The target is the MSP domain-containing protein from Flavipsychrobacter stenotrophus, and the binder is a nanobody.

Target sequence: MSNSIPQVKLANVDSAHTTFATILTNPRLTTGLPNCKVTEFTISFTIKDGKTFGPYPTHGNMLTDEQKIVLKNIRNEHVRILVERINIRCDEQDFQPKNIVLDF
Starting nanobody sequence: QVQLVESGGGSAQPGGSLRLSCAVSGSNVRYMTIGWFRQAPGKQRELVARIKGLLGRTNYADSVKGRFTISRDNGWNTVYLQSNSLKPEDSAVYYCNVENVTPDVDDDDDYWGQGTQVTVSS

Everything below, structures and rankings alike, is computed: these are a model's predictions of binding, not measurements. Residues are numbered sequentially along each chain.

Q: The first mutant carries Val105Ile + Asp108Ile, both in the nanobody's CDR3. Does it beat the starting design, our first parent?

A: No, it ranks worse, and the parent stays. In the parent, Val105 rests against the target's Leu24 and Thr25, while Asp108 forms a salt bridge with the target's Lys72. The model places neither new side chain with confidence. A likely factor is that isoleucine has no charge to offer Lys72.

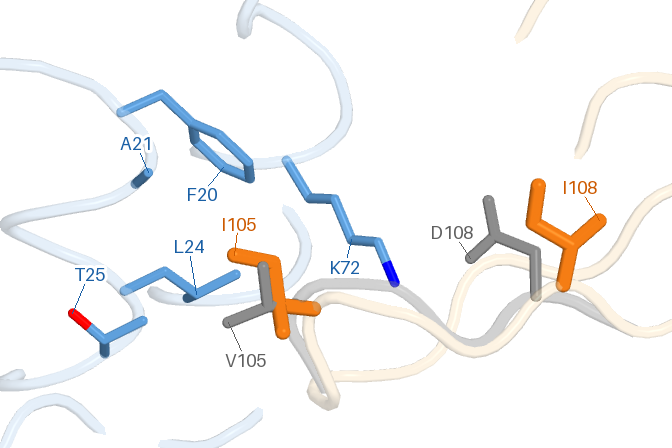
Val105Ile and Asp108Ile, with the old side chains in gray, the new ones in orange and target residues, including Leu24, Thr25 and Lys72, in blue. Dashes in these pictures mark polar contacts in a single prediction; the text goes by what most predictions agree on, which may be fewer bonds.

Q: What happens with Tyr31Leu + Thr102Val, one mutation in CDR1 and one in CDR3?

A: The pair is predicted to be highly damaging, so the parent is kept. Tyr31 hydrogen-bonds to the target's Glu66, lies against Ile69 and Val70, and makes a backbone hydrogen bond to Asn73. Thr102 uses its backbone to hydrogen-bond to Lys72. Neither replacement has a reliable modelled position. Leucine is greasy enough for Ile69 and Val70, but it lacks the hydroxyl that could bond to Glu66, which may be part of the problem.

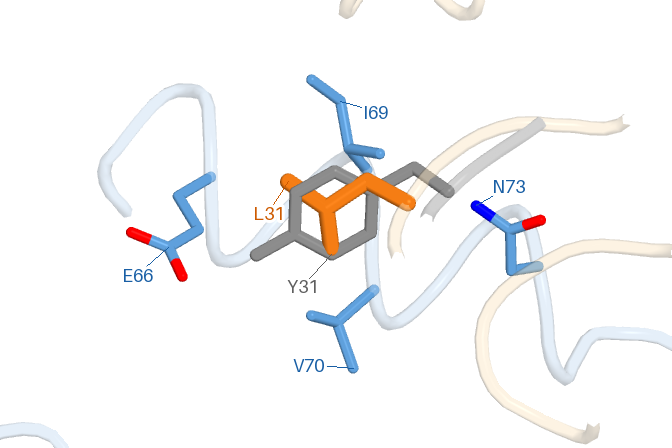
Tyr31Leu beside the target's Glu66, Ile69, Val70 and Asn73.

Q: Gly53Leu + Leu55Ile changes two neighboring spots in CDR2. How does this mutant fare?

A: It ranks better and becomes the new parent. Gly53 had only a marginal contact with the target's Asn73, and Leu53 has no steady one. Leu55 touched Ile47, Phe53, Ile74 and Glu77; Ile55 keeps only Phe53 and Glu77. Nearby, Tyr31 now also rests against Glu66, and the backbone hydrogen bond of the binder's Leu54 moves from Asn73 to Lys51. Less favorably, the binder's Lys52 comes near the target's Arg75, which is also positive. These contacts don't clearly explain the gain, and the two mutations were not separated.

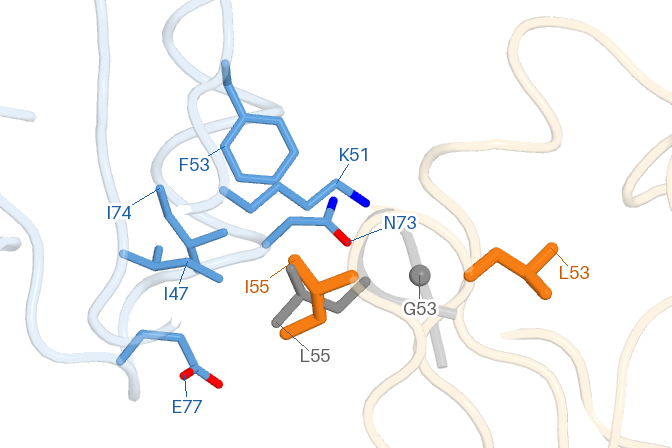
Gly53Leu and Leu55Ile near the target's Phe53, Asn73 and Glu77.

Q: Next comes Leu54Val + Val105Glu, in CDR2 and CDR3. Is it tolerated?

A: Far from it: the mutant ranks much worse, and the parent stands. Leu54 sits against the target's Phe53, Val70 and Asn73, and Val105 against Leu24. Both new side chains are placed too uncertainly to compare contacts. Glutamate puts a charge where a greasy residue met greasy Leu24, a plausible reason for trouble, though valine at 54 may contribute too.

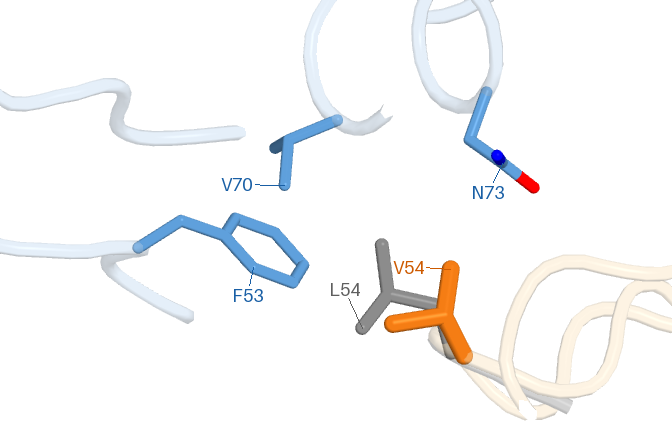
Leu54Val facing the target's Phe53, Val70 and Asn73.

Q: How about Thr102Met + Asp108Ala, both in CDR3?

A: This mutant is predicted to impair binding severely, and the parent remains. Thr102 offers a backbone hydrogen bond to the target's Lys72, and Asp108 a salt bridge to the same lysine. The model is unsure where either replacement sits. Alanine, like the isoleucine tried earlier at 108, cannot supply the negative charge, which probably hurts.

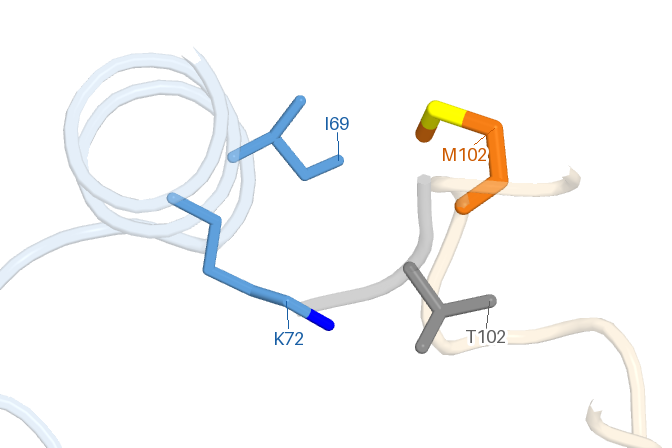
Thr102Met laid onto the earlier design's pose, near the target's Ile69 and Lys72.

Q: Val101Ile + Asp104Thr also falls within CDR3. Does it shift the ranking?

A: Hardly: it ranks about level with the parent, which is retained. Ile101 covers the same target residues as Val101, Ile69 and Lys72. Thr104 keeps the backbone hydrogen bond to Lys72 that Asp104 made. Since that bond comes from the backbone, it seems reasonable that the side chain could change without much effect.

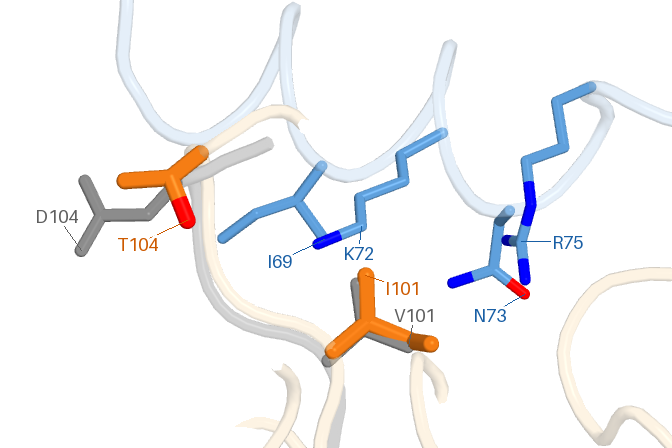
Val101Ile and Asp104Thr around the target's Ile69 and Lys72.

Q: Can the nanobody accept Leu54Phe + Pro103Glu, in CDR2 and CDR3?

A: The combination is predicted to destabilize the complex strongly, so it is dropped. Leu54 fills a spot against the target's Phe53, Val70 and Asn73, while Pro103 lies on Asp65, Lys68 and Ile69. Neither new side chain is confidently positioned. One possible cost is placing a negative glutamate near the target's negative Asp65, but the larger phenylalanine cannot be ruled out.

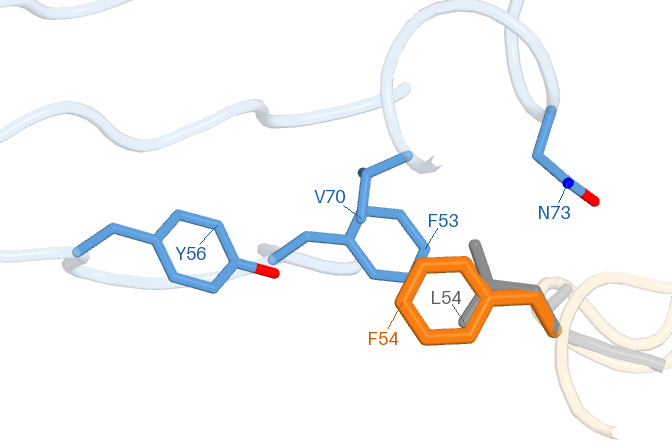
Leu54Phe near the target's Phe53, Val70 and Asn73.

Q: Glu99Arg + Thr102Lys turns one negative and one neutral CDR3 residue positive. What follows?

A: The mutant is predicted to improve binding, and it takes over as parent. Residue 99 has no steady target contact before or after, and Lys102 keeps the backbone hydrogen bond to the target's Lys72. The changes appear elsewhere: the binder's Lys52 now hydrogen-bonds to the backbone of Asn73 and is no longer close to Arg75, and its Asp107 forms a salt bridge with Lys72. These additions fit a better ranking, but they don't show which mutation helped.

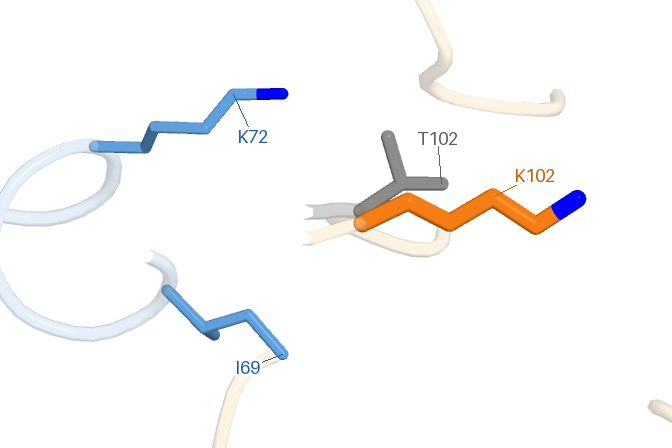
Thr102Lys near the target's Ile69 and Lys72.

Q: Asp104Glu + Asp107Glu keeps both CDR3 charges but lengthens the side chains. Does the extra length matter?

A: Not noticeably, as the mutant ranks about the same and the parent is kept. Glu104 preserves the backbone hydrogen bond to the target's Lys72. Glu107, however, makes only slight contact with Lys72, where Asp107 had a salt bridge. That salt bridge may therefore count for little, unless the other mutation offsets its loss.

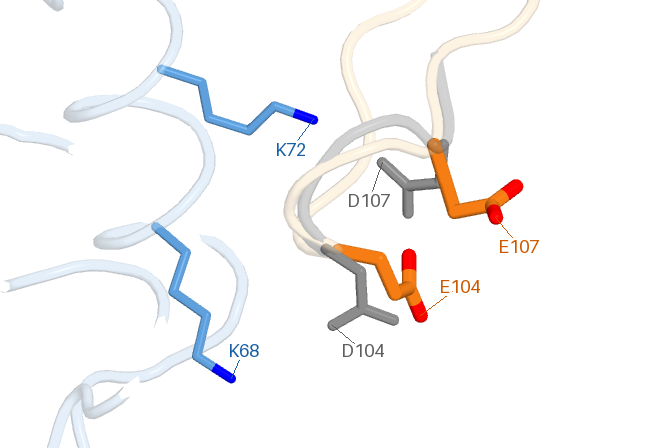
Asp104Glu and Asp107Glu beside the target's Lys68 and Lys72.

Q: Three mutations arrive together: Met32Tyr in CDR1, and Asn100Val + Lys102Gly in CDR3. Where does this mutant land?

A: It ranks better and is the new parent. Positions 32 and 100 lack steady target contacts both before and after. Gly102 still makes the backbone hydrogen bond to the target's Lys72, as threonine and lysine did. What is new is a salt bridge between the binder's Asp104 and the target's Lys68, an attraction of opposite charges that may help. The credit cannot be divided among the three.

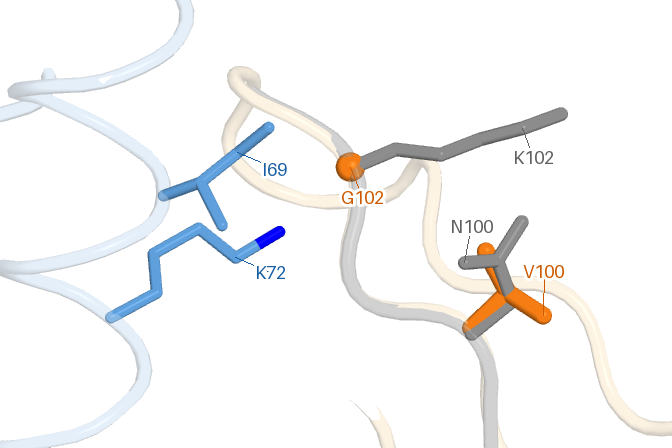
Asn100Val and Lys102Gly near the target's Ile69 and Lys72.

Q: What does Ile55His + Gly102Glu do, in CDR2 and CDR3?

A: Binding is predicted to suffer badly, and the parent holds. Ile55 rested against the target's Phe53 and Glu77; His55 instead hydrogen-bonds to the backbone of Asn73. Glu102 retains the backbone bond to Lys72, yet the binder's Lys52 loses its bond to Asn73 and Asp107 its salt bridge with Lys72. Swapping a greasy residue for a more polar one beside Phe53 is a plausible weakness.

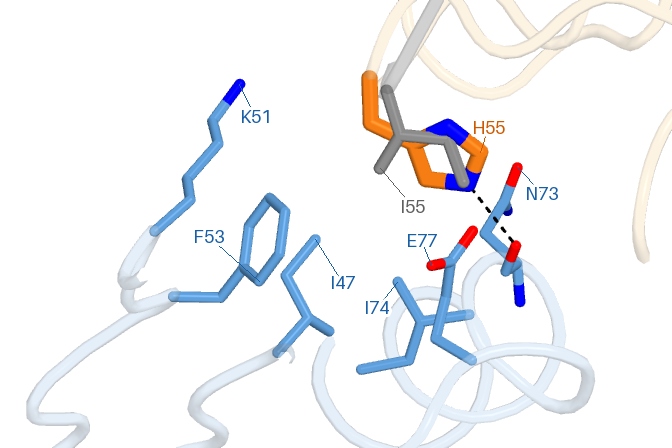
Ile55His near the target's Phe53, Asn73 and Glu77.

Q: Tyr31Ser + Arg57Gln + Val101Leu touches all three CDRs. Can the interface absorb it?

A: It ranks much worse, so the parent stays. Ser31 loses Tyr31's contacts with the target's Glu66, Ile69 and Val70, leaving a backbone hydrogen bond to Asn73. Gln57 trades Arg57's salt bridge with Glu77 for a hydrogen bond. Leu101 still touches Lys72 but swaps Ile69 for Asn73. Salt bridges from the binder's Arg30 to Glu66 and Asp104 to Lys68 also vanish. Serine's small size probably accounts for some of the lost surface at 31.

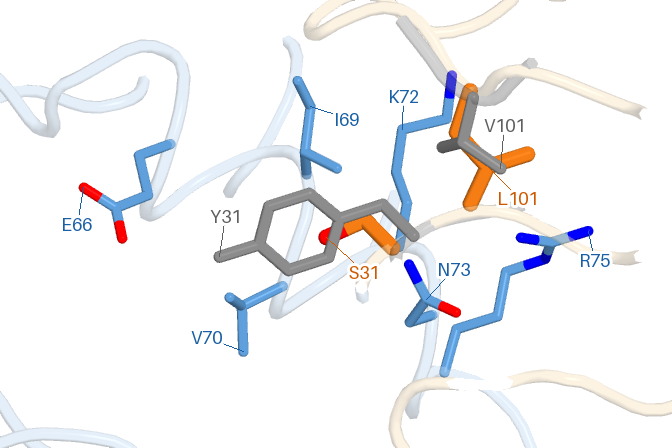
Tyr31Ser and Val101Leu near the target's Glu66, Ile69, Val70 and Lys72.

Q: Is Val29Leu + Arg57Tyr, in CDR1 and CDR2, any easier to accommodate?

A: This one ranks worse, and the parent is unchanged. Residue 29 has no steady target contact in either version. Arg57 had a salt bridge with the target's Glu77; Tyr57 lies against Glu77 and hydrogen-bonds to Asp49, while the binder's Ile55 loses its contact with Glu77. The missing positive charge is a reasonable suspect.

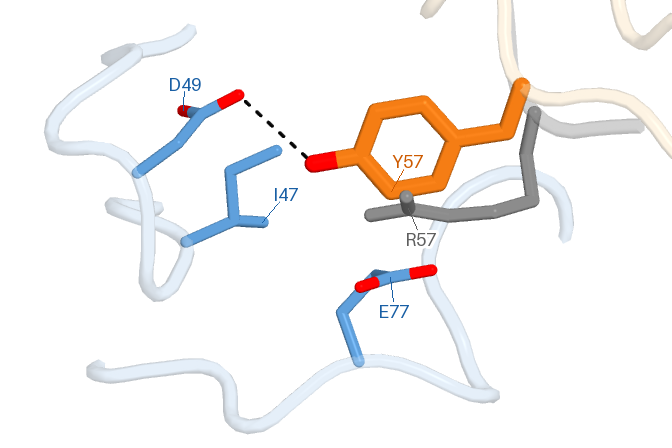
Arg57Tyr near the target's Asp49 and Glu77.

Q: Leu54Phe returns, now with Val105Pro in CDR3. Does the new pairing work?

A: It is predicted to impair binding, and the parent remains. Phe54 touches the same target residues as Leu54: Phe53, Val70 and Asn73. Pro105 still meets Leu24, as Val105 did. The listed contacts give no explanation for the drop.

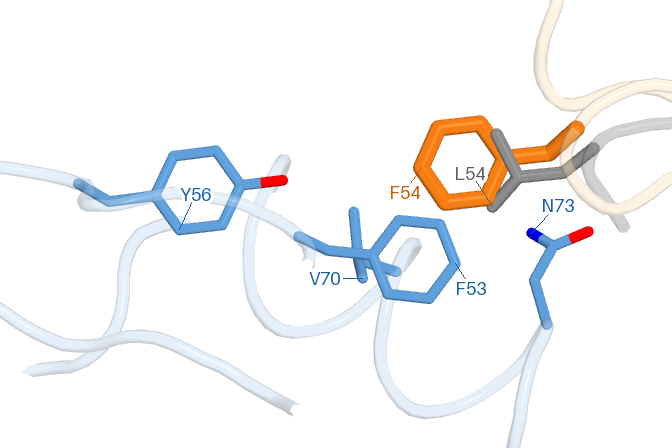
Leu54Phe near the target's Phe53, Val70 and Asn73.

Q: With Tyr31Phe + Ile55Leu, CDR1 loses only a hydroxyl and CDR2 regains its original leucine. Is that harmless?

A: Apparently not: the mutant ranks worse and is set aside. Phe31 still covers the target's Glu66, Ile69 and Val70, and adds Asn73, but the hydrogen bond to Glu66 is gone. Leu55 touches more than Ile55 did, adding Ile47 and Lys51 to Phe53 and Glu77. The binder's Lys52 loses its bond to the backbone of Asn73. The missing hydroxyl is a likely contributor, though leucine's part is unresolved.

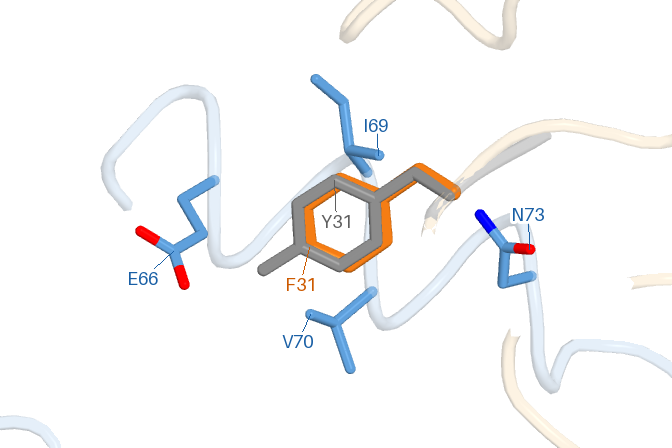
Tyr31Phe beside the target's Glu66, Ile69, Val70 and Asn73.

Q: How does Tyr31Ile + Asp108Glu, in CDR1 and CDR3, compare?

A: It ranks worse, leaving the parent in place. Ile31 only grazes the target's Asn73, losing Tyr31's hydrogen bond to Glu66 and its contacts with Ile69 and Val70. Glu108 pairs with Arg75 instead of Lys72. The binder's Tyr32 gains contacts with Asn73, Arg75 and Asn76, but Arg30's salt bridge with Glu66, Lys52's bond to Asn73 and Val101's contact with Ile69 disappear. Isoleucine's lack of a polar group for Glu66 plausibly contributes.

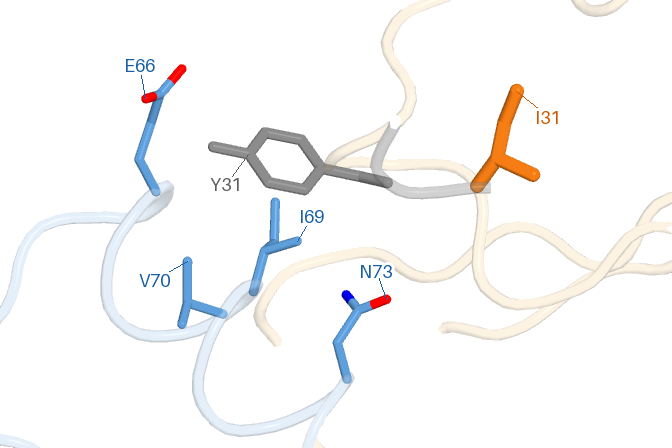
Tyr31Ile beside the target's Glu66, Ile69, Val70 and Asn73.

Q: And Tyr31Glu + Gly102Arg, again joining CDR1 and CDR3?

A: The mutant is predicted to be severely damaging, and the parent is retained. Glu31 keeps only Ile69 of Tyr31's target contacts. Arg102 preserves the backbone hydrogen bond to Lys72, but the binder's Lys52 loses its bond to Asn73, and Asp104 its salt bridge with Lys68. A negative side chain facing the target's negative Glu66 probably explains part of the harm.

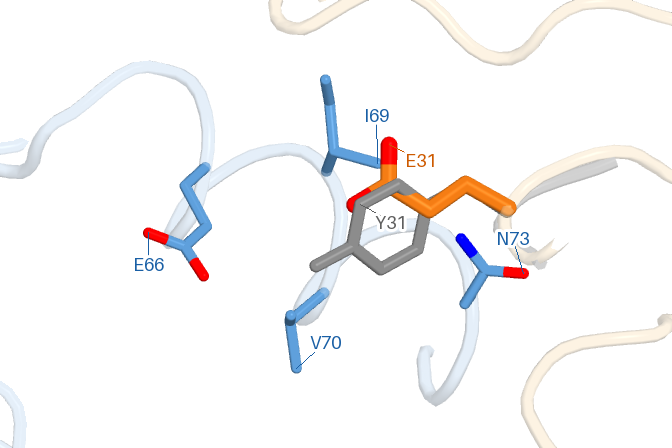
Tyr31Glu beside the target's Glu66, Ile69, Val70 and Asn73.

The overall best is therefore the Met32Tyr + Asn100Val + Lys102Gly mutant, which also carries Gly53Leu, Leu55Ile and Glu99Arg. It ranks far better than the starting design, though its predicted interface is only moderately confident.

Best nanobody sequence: QVQLVESGGGSAQPGGSLRLSCAVSGSNVRYYTIGWFRQAPGKQRELVARIKLLIGRTNYADSVKGRFTISRDNGWNTVYLQSNSLKPEDSAVYYCNVRVVGPDVDDDDDYWGQGTQVTVSS

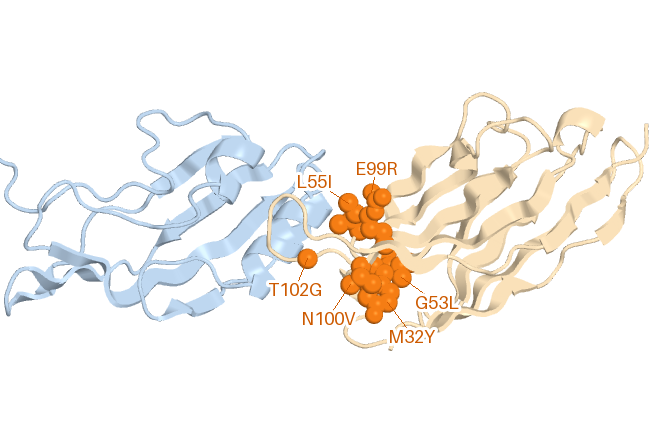
The whole complex, with the target in pale blue, the nanobody in pale orange and the side chains that differ from the start as orange spheres.

What does this target want from a binder? The predictions favor tyrosine at 31, which combines an aromatic surface for Ile69 and Val70 with a hydroxyl for Glu66. Leucine, serine, phenylalanine, isoleucine and glutamate there all appeared in mutants that ranked worse, though always with other mutations.

In CDR2, they favor greasy residues at 54 and 55 against Phe53, with leucine at 54 and isoleucine at 55 in the best design, and a positive arginine at 57 for Glu77. Histidine at 55 and uncharged replacements at 57 are best avoided, with the same caution about combined mutations.

In CDR3, a modest greasy residue suits 101, where valine and isoleucine look interchangeable, and valine is the safest choice at 105. Proline at 103 is worth keeping, since the only alternative tried, glutamate, came in a much worse mutant. Position 102 contributes through its backbone, and glycine is in the best design, but keeping that bond did not rescue the glutamate or arginine mutants.

The target's Lys68 and Lys72 call for negative partners. Aspartate at 108 is the one to protect: isoleucine, alanine and even glutamate all came with worse rankings. Positions 104 and 107 seem more forgiving, although 104 was varied only before its salt bridge with Lys68 appeared. Above all, the predictions advise against negative side chains near Glu66 and charged ones against Leu24.